The binder covers a surface rich in lysine and arginine, formed by an N-terminal loop and neighbouring helices of a Myb/SANT-like domain-containing protein from asterids. Every structure and binding outcome here is computed, and none is measured.

Target sequence: MAGRNKHTWTIEEDAKLIEALLELHVSGKYGGANNGFKPDYLKAVQQLLDVSLPKSCLKAEPHIKSRMKTWKNHFNIVHDMVYGTNTSGFGWDIDKCCVTADAEVWDEYIKIHKGVARFREKPFPQFDNLCKIFGKINIQY

Starting binder, 81 residues: SLIMEVTDEFYRVASDLSPSSLEFVADSLAYYSRIFIRANGGSEKDHLNDILDILWEVLEDLGMPRAEINRIVTEVERRLQ

Structure prediction before any mutation:
Amino acid sequence: MAGRNKHTWTIEEDAKLIEALLELHVSGKYGGANNGFKPDYLKAVQQLLDVSLPKSCLKAEPHIKSRMKTWKNHFNIVHDMVYGTNTSGFGWDIDKCCVTADAEVWDEYIKIHKGVARFREKPFPQFDNLCKIFGKINIQY
Amino acid sequence: SLIMEVTDEFYRVASDLSPSSLEFVADSLAYYSRIFIRANGGSEKDHLNDILDILWEVLEDLGMPRAEINRIVTEVERRLQ
């Protein structure tokens, strides 16, 4: 069987994806990004990317669906750290686009959740836009 | 959450293996992947791709070269099918 190949998203591709998601969010046509892993929403995103990235060959499945799930996973982790009721000591630096906390807070949380270390002193520039796109739906879960 | 639990287990398995061979790492990762796929309910096929995407991300963050990530993820996929 052929090996698995995962598309590596470039900075430009990520920028165009977030622009497409924001355009669909503003339009109100598709209800919301949590419900937008359905084929209709993903195809609408693909159509926008076909215009803005005509040589990319990015497909609704698997490329766009996979990237949106990665972003939703990262968004959920960061949103819970900053705004969650079971966490304290984390904030959001608007200028640096990163999670902030004292070293002790980071050290203790990373002991439990090693995967959050990736957000320590690392920009997540899509976070504010993903709050708009995902925020209300994620809170209801 | 289940996503965070899956992610935490993948980091633990991949980062704490001393000398690792492809087969040992792939067996451990496939074992935990299957547990999480079955615990999540619904279609195993839909969850397989989600789990493999999380695995790819974890290995990439740990600094594994892309060729090795491809081999490990492919081998885990093969074991889960």

Each mutant carries replacements in the binder and is compared with the baseline, the best design so far.

## Mutant 1

Arginine goes in place of Met4, leucine of Asp8 and arginine of Asp50. The first two touch the target's His113, and Asp50 pairs with its Lys69. Under this variant, interaction is predicted to be strongly disfavoured. No reliable pose emerges, perhaps because positive charge is added against a basic surface.

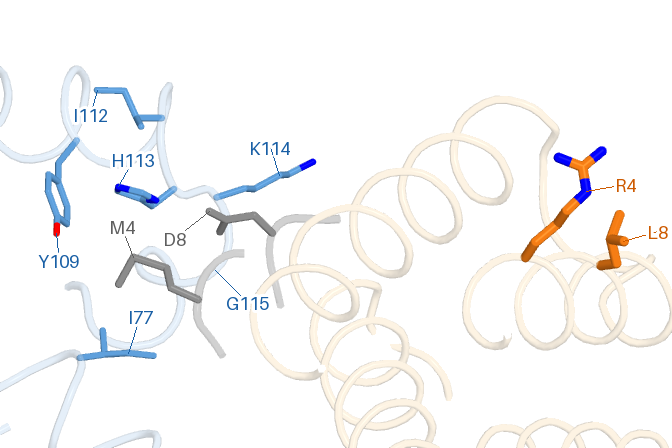
Leu8 and Arg4 overlaid on the baseline pose near target Ile77 and His113, with old side chains gray, new ones orange and target residues blue. Each close-up shows one of several predicted models, with close polar atoms joined by dashes; the discussion ignores those that don't recur across predictions.

## Mutant 2

Phenylalanine replaces Ile3, and arginines replace Ile54 and Glu57. The isoleucines touch the target's Asn73, Ile54 only faintly, while Glu57 pairs with its Arg118. With these in place, the modelled binder falls far below the baseline. Its position is uncertain, and charge repulsion is a plausible cause.

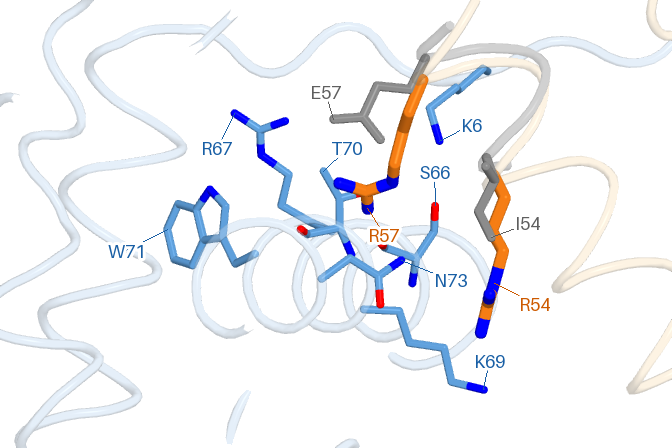
Arg57 and Arg54 overlaid on the baseline pose near target Lys69, Thr70 and Asn73.

## Mutant 3

Isoleucine replaces Asp8, serine Asp53 and lysine Glu77. Asp8 hydrogen-bonds to the target's His113, Asp53 forms salt bridges with its Arg4 and Lys6, and Glu77 grazes that arginine. For predicted binding, the set is very detrimental. No convincing complex forms, possibly because so much negative charge is lost.

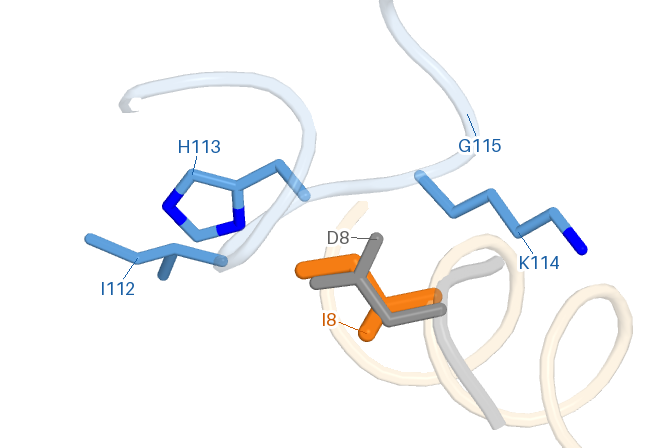
Ile8 overlaid on the baseline pose near target His113 and Lys114.

## Mutant 4

Arginine replaces Glu57 and glutamate replaces Asp61, both neighbours of the target's Arg118. This variant is expected to lose much affinity. The pose is unresolved. Position 61 keeps its charge, so the reversal at 57 is the likelier culprit.

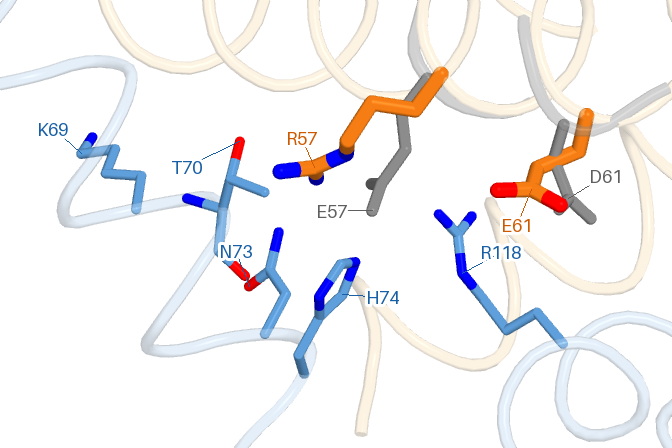
Arg57 and Glu61 overlaid on the baseline pose near target His74 and Arg118.

## Mutant 5

Asparagine replaces Ile3, glutamine Asp8 and histidine Asp53, which respectively contact the target's Asn73, His113 and N-terminal loop. Under these replacements, interaction is predicted to be disfavoured. The binder finds no dependable placement, perhaps because histidine cannot supply Asp53's salt bridges.

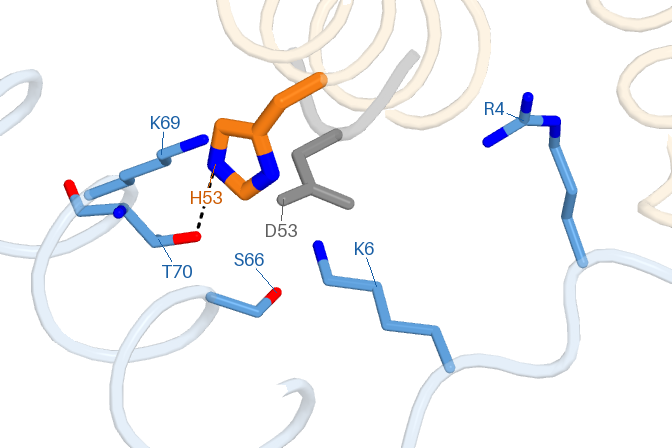
His53 in place of aspartate, with target Arg4, Lys6 and Ser66.

## Mutant 6

Methionine replaces Ile3, glutamate Ser15 and glycine Glu57. Ile3 rests on the target's Asn73, Ser15 hydrogen-bonds to its Lys114, and Glu57 meets its His74 and Arg118. The modelled binder underperforms the baseline. Its contacts are uncertain, though glycine may weaken the third helix.

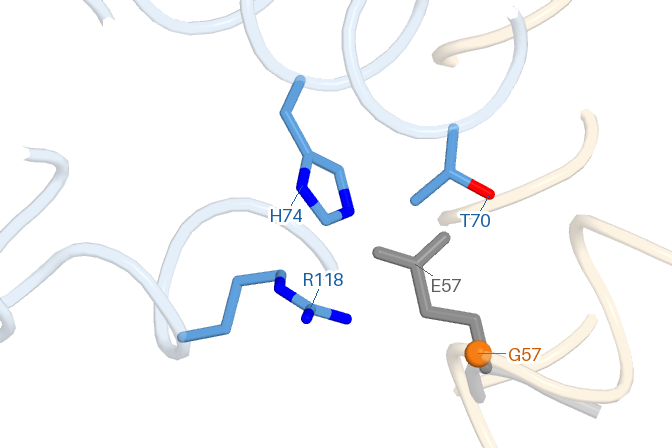
Gly57 in place of glutamate, with target Thr70, His74 and Arg118.

## Mutant 7

Lysine replaces Tyr11, arginine Asp61 and leucine Val73. The first two contact the target's Arg118, and the valine its Arg4. For computed binding, the combination is highly detrimental. No trustworthy pose results, and new positive charges near the target's Arg118 are a likely reason.

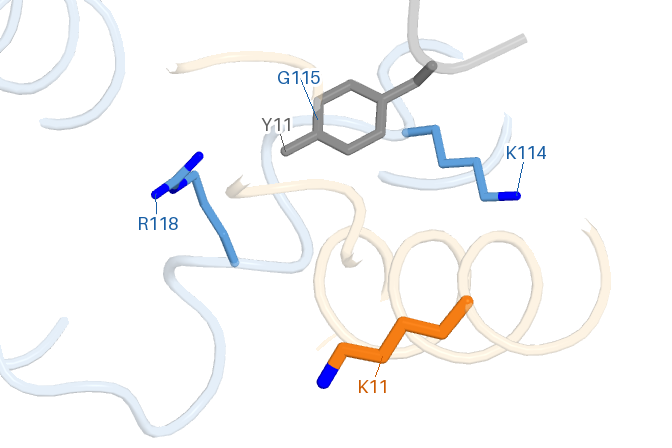
Lys11 overlaid on the baseline pose near target Lys114, Gly115 and Arg118.

## Mutant 8

Leucine replaces Asp53, and glutamines replace Glu57 and Glu77. These acids lie by the target's Arg4, Lys6 and Arg118. The variant is predicted to lose affinity sharply. Docking is uncertain, as might follow from neutralising acids that complement a basic surface.

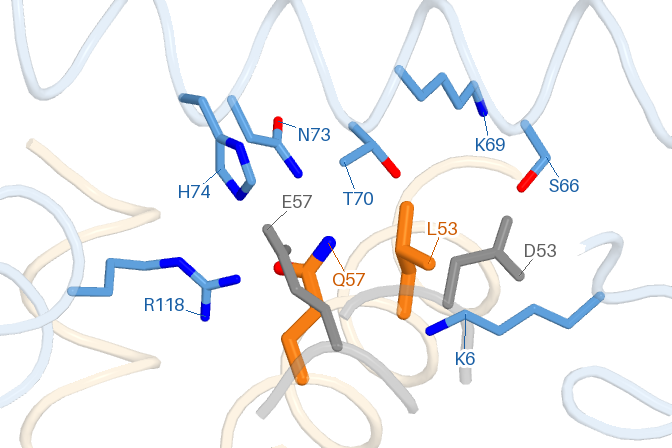
Gln57 and Leu53, with target Lys6, Ser66, His74 and Arg118.

## Mutant 9

Asparagine replaces Asp53, phenylalanine Trp56 and lysine Arg66, all of which contact the target's N-terminal loop. Under this variant, modelled interaction is disfavoured. No clear pose emerges. Though conservative, the replacements give up charge, ring area and hydrogen-bond donors, any of which might matter.

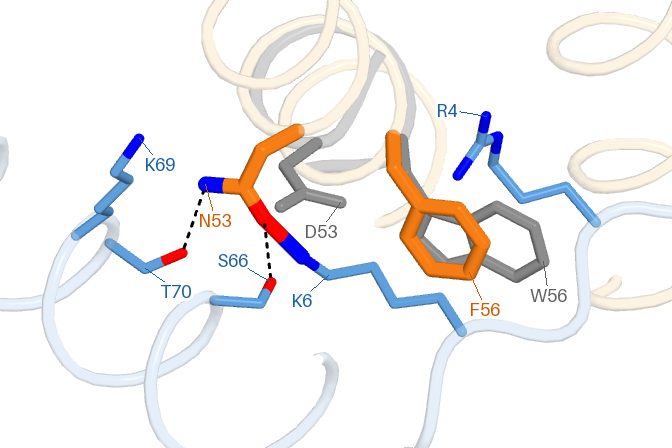
Asn53 and Phe56, with target Arg4, Lys6 and Ser66.

## Mutant 10

Phenylalanine replaces Tyr32, threonine Val58 and glutamine Asn70. The first two lack steady contacts, while Asn70 brushes the target's Gly3, Arg4 and Asn5. With these in place, the binder is predicted to far outbind the baseline, and becomes the new one.

Gln70 hydrogen-bonds to the backbone of the target's Arg4, probably thanks to its longer reach. Phe32 and Thr58 make no steady contact, but may help indirectly. Elsewhere, the binder's Trp56 gains packing on the target's Asn5, and its Glu57 leaves the target's His74 and Arg118.

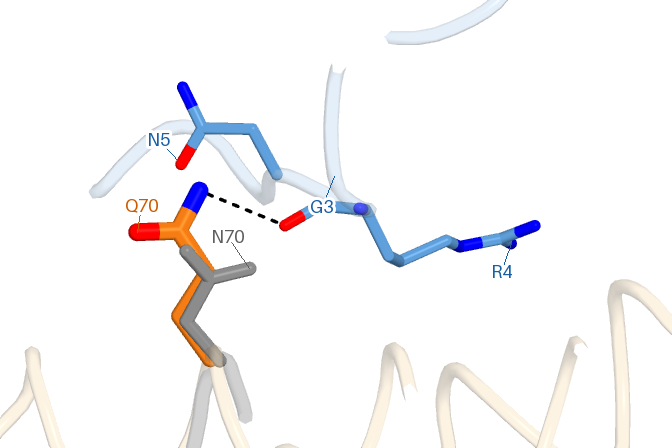
Gln70 in place of asparagine, with target Gly3, Arg4 and Asn5.

## Mutant 11

Glutamine replaces Met4, which lies against the target's Ile77 and His113. Tyrosine replaces Asp61, which touches the target's Arg118 and pairs with its Lys122. For predicted binding, the pair is detrimental. Tyr61 packs on that arginine and hydrogen-bonds to the target's Ala117 backbone, but Gln4 hardly reaches its partners. Lost packing or the lost salt bridge could be responsible.

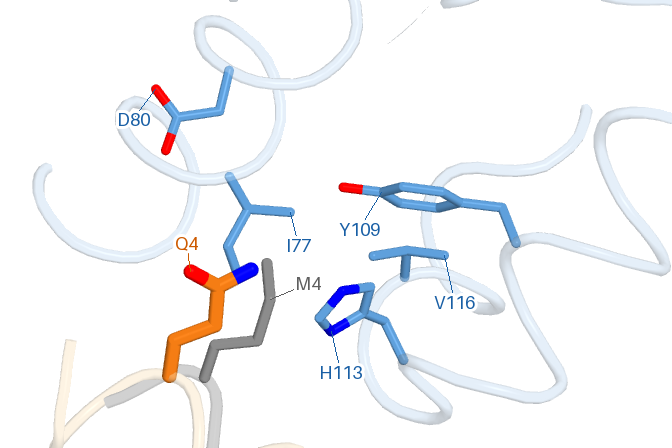
Gln4 in place of methionine, with target Ile77 and His113.

## Mutant 12

Phenylalanine replaces Asp50, which pairs with the target's Lys69. Threonine replaces Glu57, now engaged with the target's Lys6 and Thr70. This variant is expected to gain substantial affinity, and becomes the baseline.

Phe50 lies against the target's Lys69 and Asn73, and Thr57 against its Lys6. The pose shifts: the binder's Ile3 and Met4 lose their contacts, while Glu23 and Phe24 in its second helix reach the target's Lys114. The new packing apparently outweighs the lost salt bridges, so acids at 50 and 57 are not indispensable.

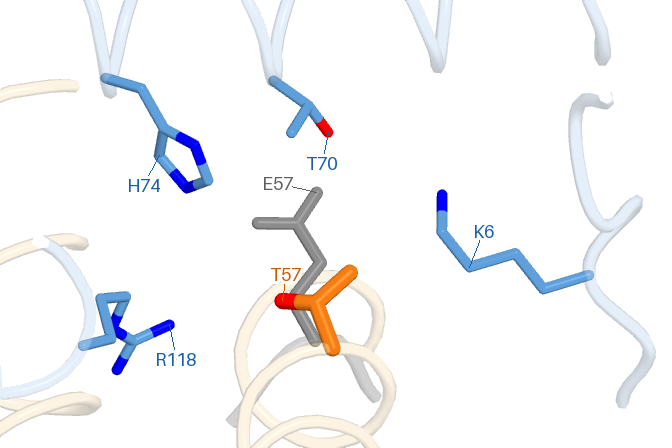
Thr57 in place of glutamate, with target Lys6, Thr70, His74 and Arg118.

## Mutant 13

Proline replaces Ser15, now without steady contacts. Aspartate replaces Asn49, which hydrogen-bonds to the target's Arg4, and tyrosine replaces Asp61, now paired with its Arg118. Under this variant, interaction is predicted to be favoured, and all three are carried forward.

Asp49 forms a salt bridge with the target's Arg4, a plausible source of the gain. Tyr61 packs on the target's Arg118, and Pro15 makes no lasting contact. Since Tyr61 also appears in mutant 11, its own contribution is unclear.

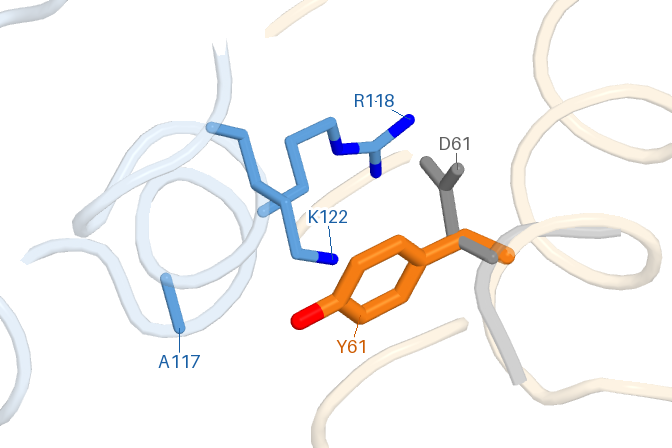
Tyr61 in place of aspartate, with target Ala117, Arg118 and Lys122.

## Mutant 14

Leucine replaces Phe24, which covers the target's Lys114, Gly115 and Arg118. Alanine replaces Leu52, which rests on the target's Arg4. With both in place, the modelled binder trails the baseline badly. Ala52 keeps its contact but Leu24 holds none, suggesting that this patch prefers a broad ring. The binder also loses packing on the target's Lys6.

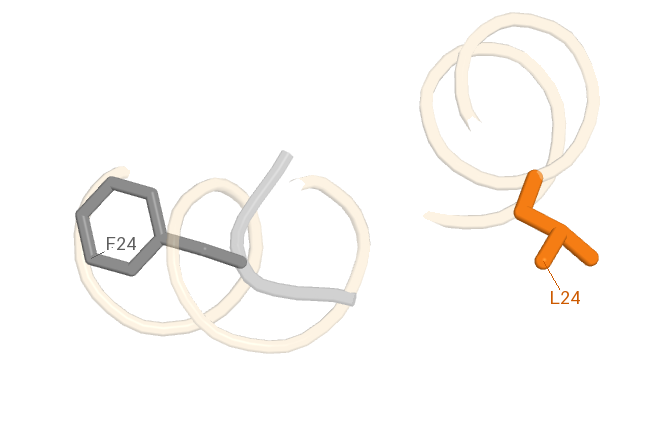
Leu24 in place of phenylalanine, with the old binder overlaid on the new pose and no target residue close enough to draw.

## Mutant 15

Leucine again replaces Phe24, by the target's Lys114. Glutamate replaces Phe50, which spans the target's Lys69, Thr70 and Asn73, and phenylalanine replaces Ile54, which skims that asparagine. For computed binding, the set is severely detrimental. No credible pose remains, probably because both original rings are gone.

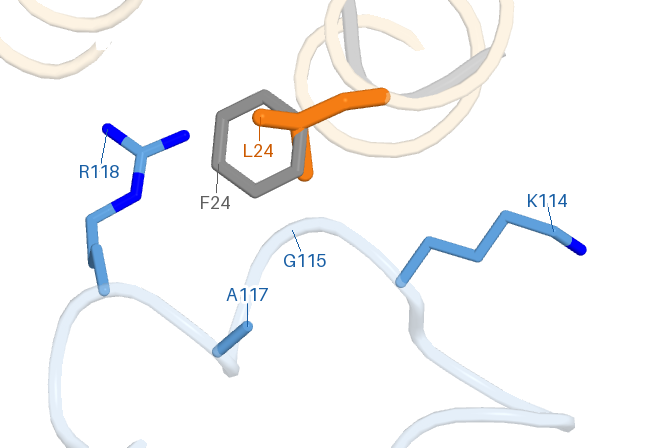
Leu24 overlaid on the baseline pose near target Lys114, Gly115 and Arg118.

## Mutant 16

Tyrosine replaces Leu52, aspartate Glu60 and methionine Gln70. Leu52 and Gln70 contact the target's Arg4, and Glu60 grazes its Thr8. The variant is predicted to lose a great deal of affinity.

The pose shifts, leaving Tyr52 just brushing the target's Ala2 and Asp60 without a partner. Met70 packs on the target's Arg4 but cannot make glutamine's hydrogen bond, which may loosen the hold on the loop.

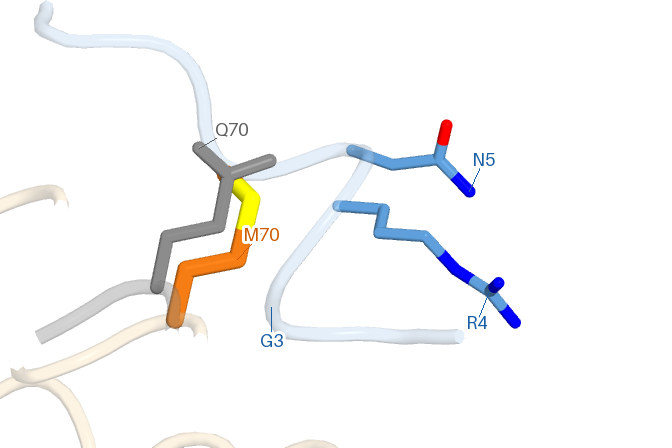
Met70 in place of glutamine, with target Gly3, Arg4 and Asn5.

## What the target wants

The best design is mutant 13, which includes the replacements from mutants 10 and 12. It is predicted to bind far better than the start, with a confidently modelled interface.

Final binder: SLIMEVTDEFYRVAPDLSPSSLEFVADSLAYFSRIFIRANGGSEKDHLDFILDILWTTLEYLGMPRAEIQRIVTEVERRLQ

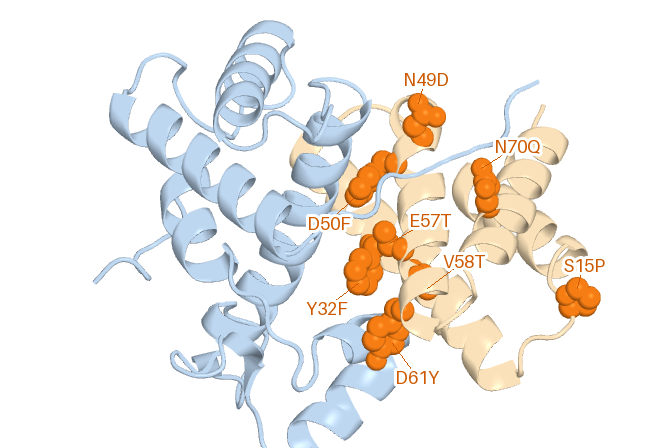
The final complex, with the target pale blue, the binder pale orange and side chains that differ from the start as orange spheres.

The predictions favour acids around the target's Arg4 and Lys6, supplied by the binder's Asp49, Asp53 and Glu77. They also favour packing on this loop from Leu52 and Trp56, and hydrogen bonds to its backbone from Arg66, Gln70 and Thr74.

Against the target's helices, they favour aromatic rings: binder Phe24 on target Lys114, Gly115 and Arg118, Phe50 on Lys69, Thr70 and Asn73, and Phe32, now at the interface, across Asn73, His74, Ile77 and Phe119. Even a basic surface offers carbon chains to pack against.

They argue against adding positive charge, neutralising Asp53 or removing the rings at binder positions 24 and 50. Because every mutant combines replacements, these preferences remain inferences about individual positions.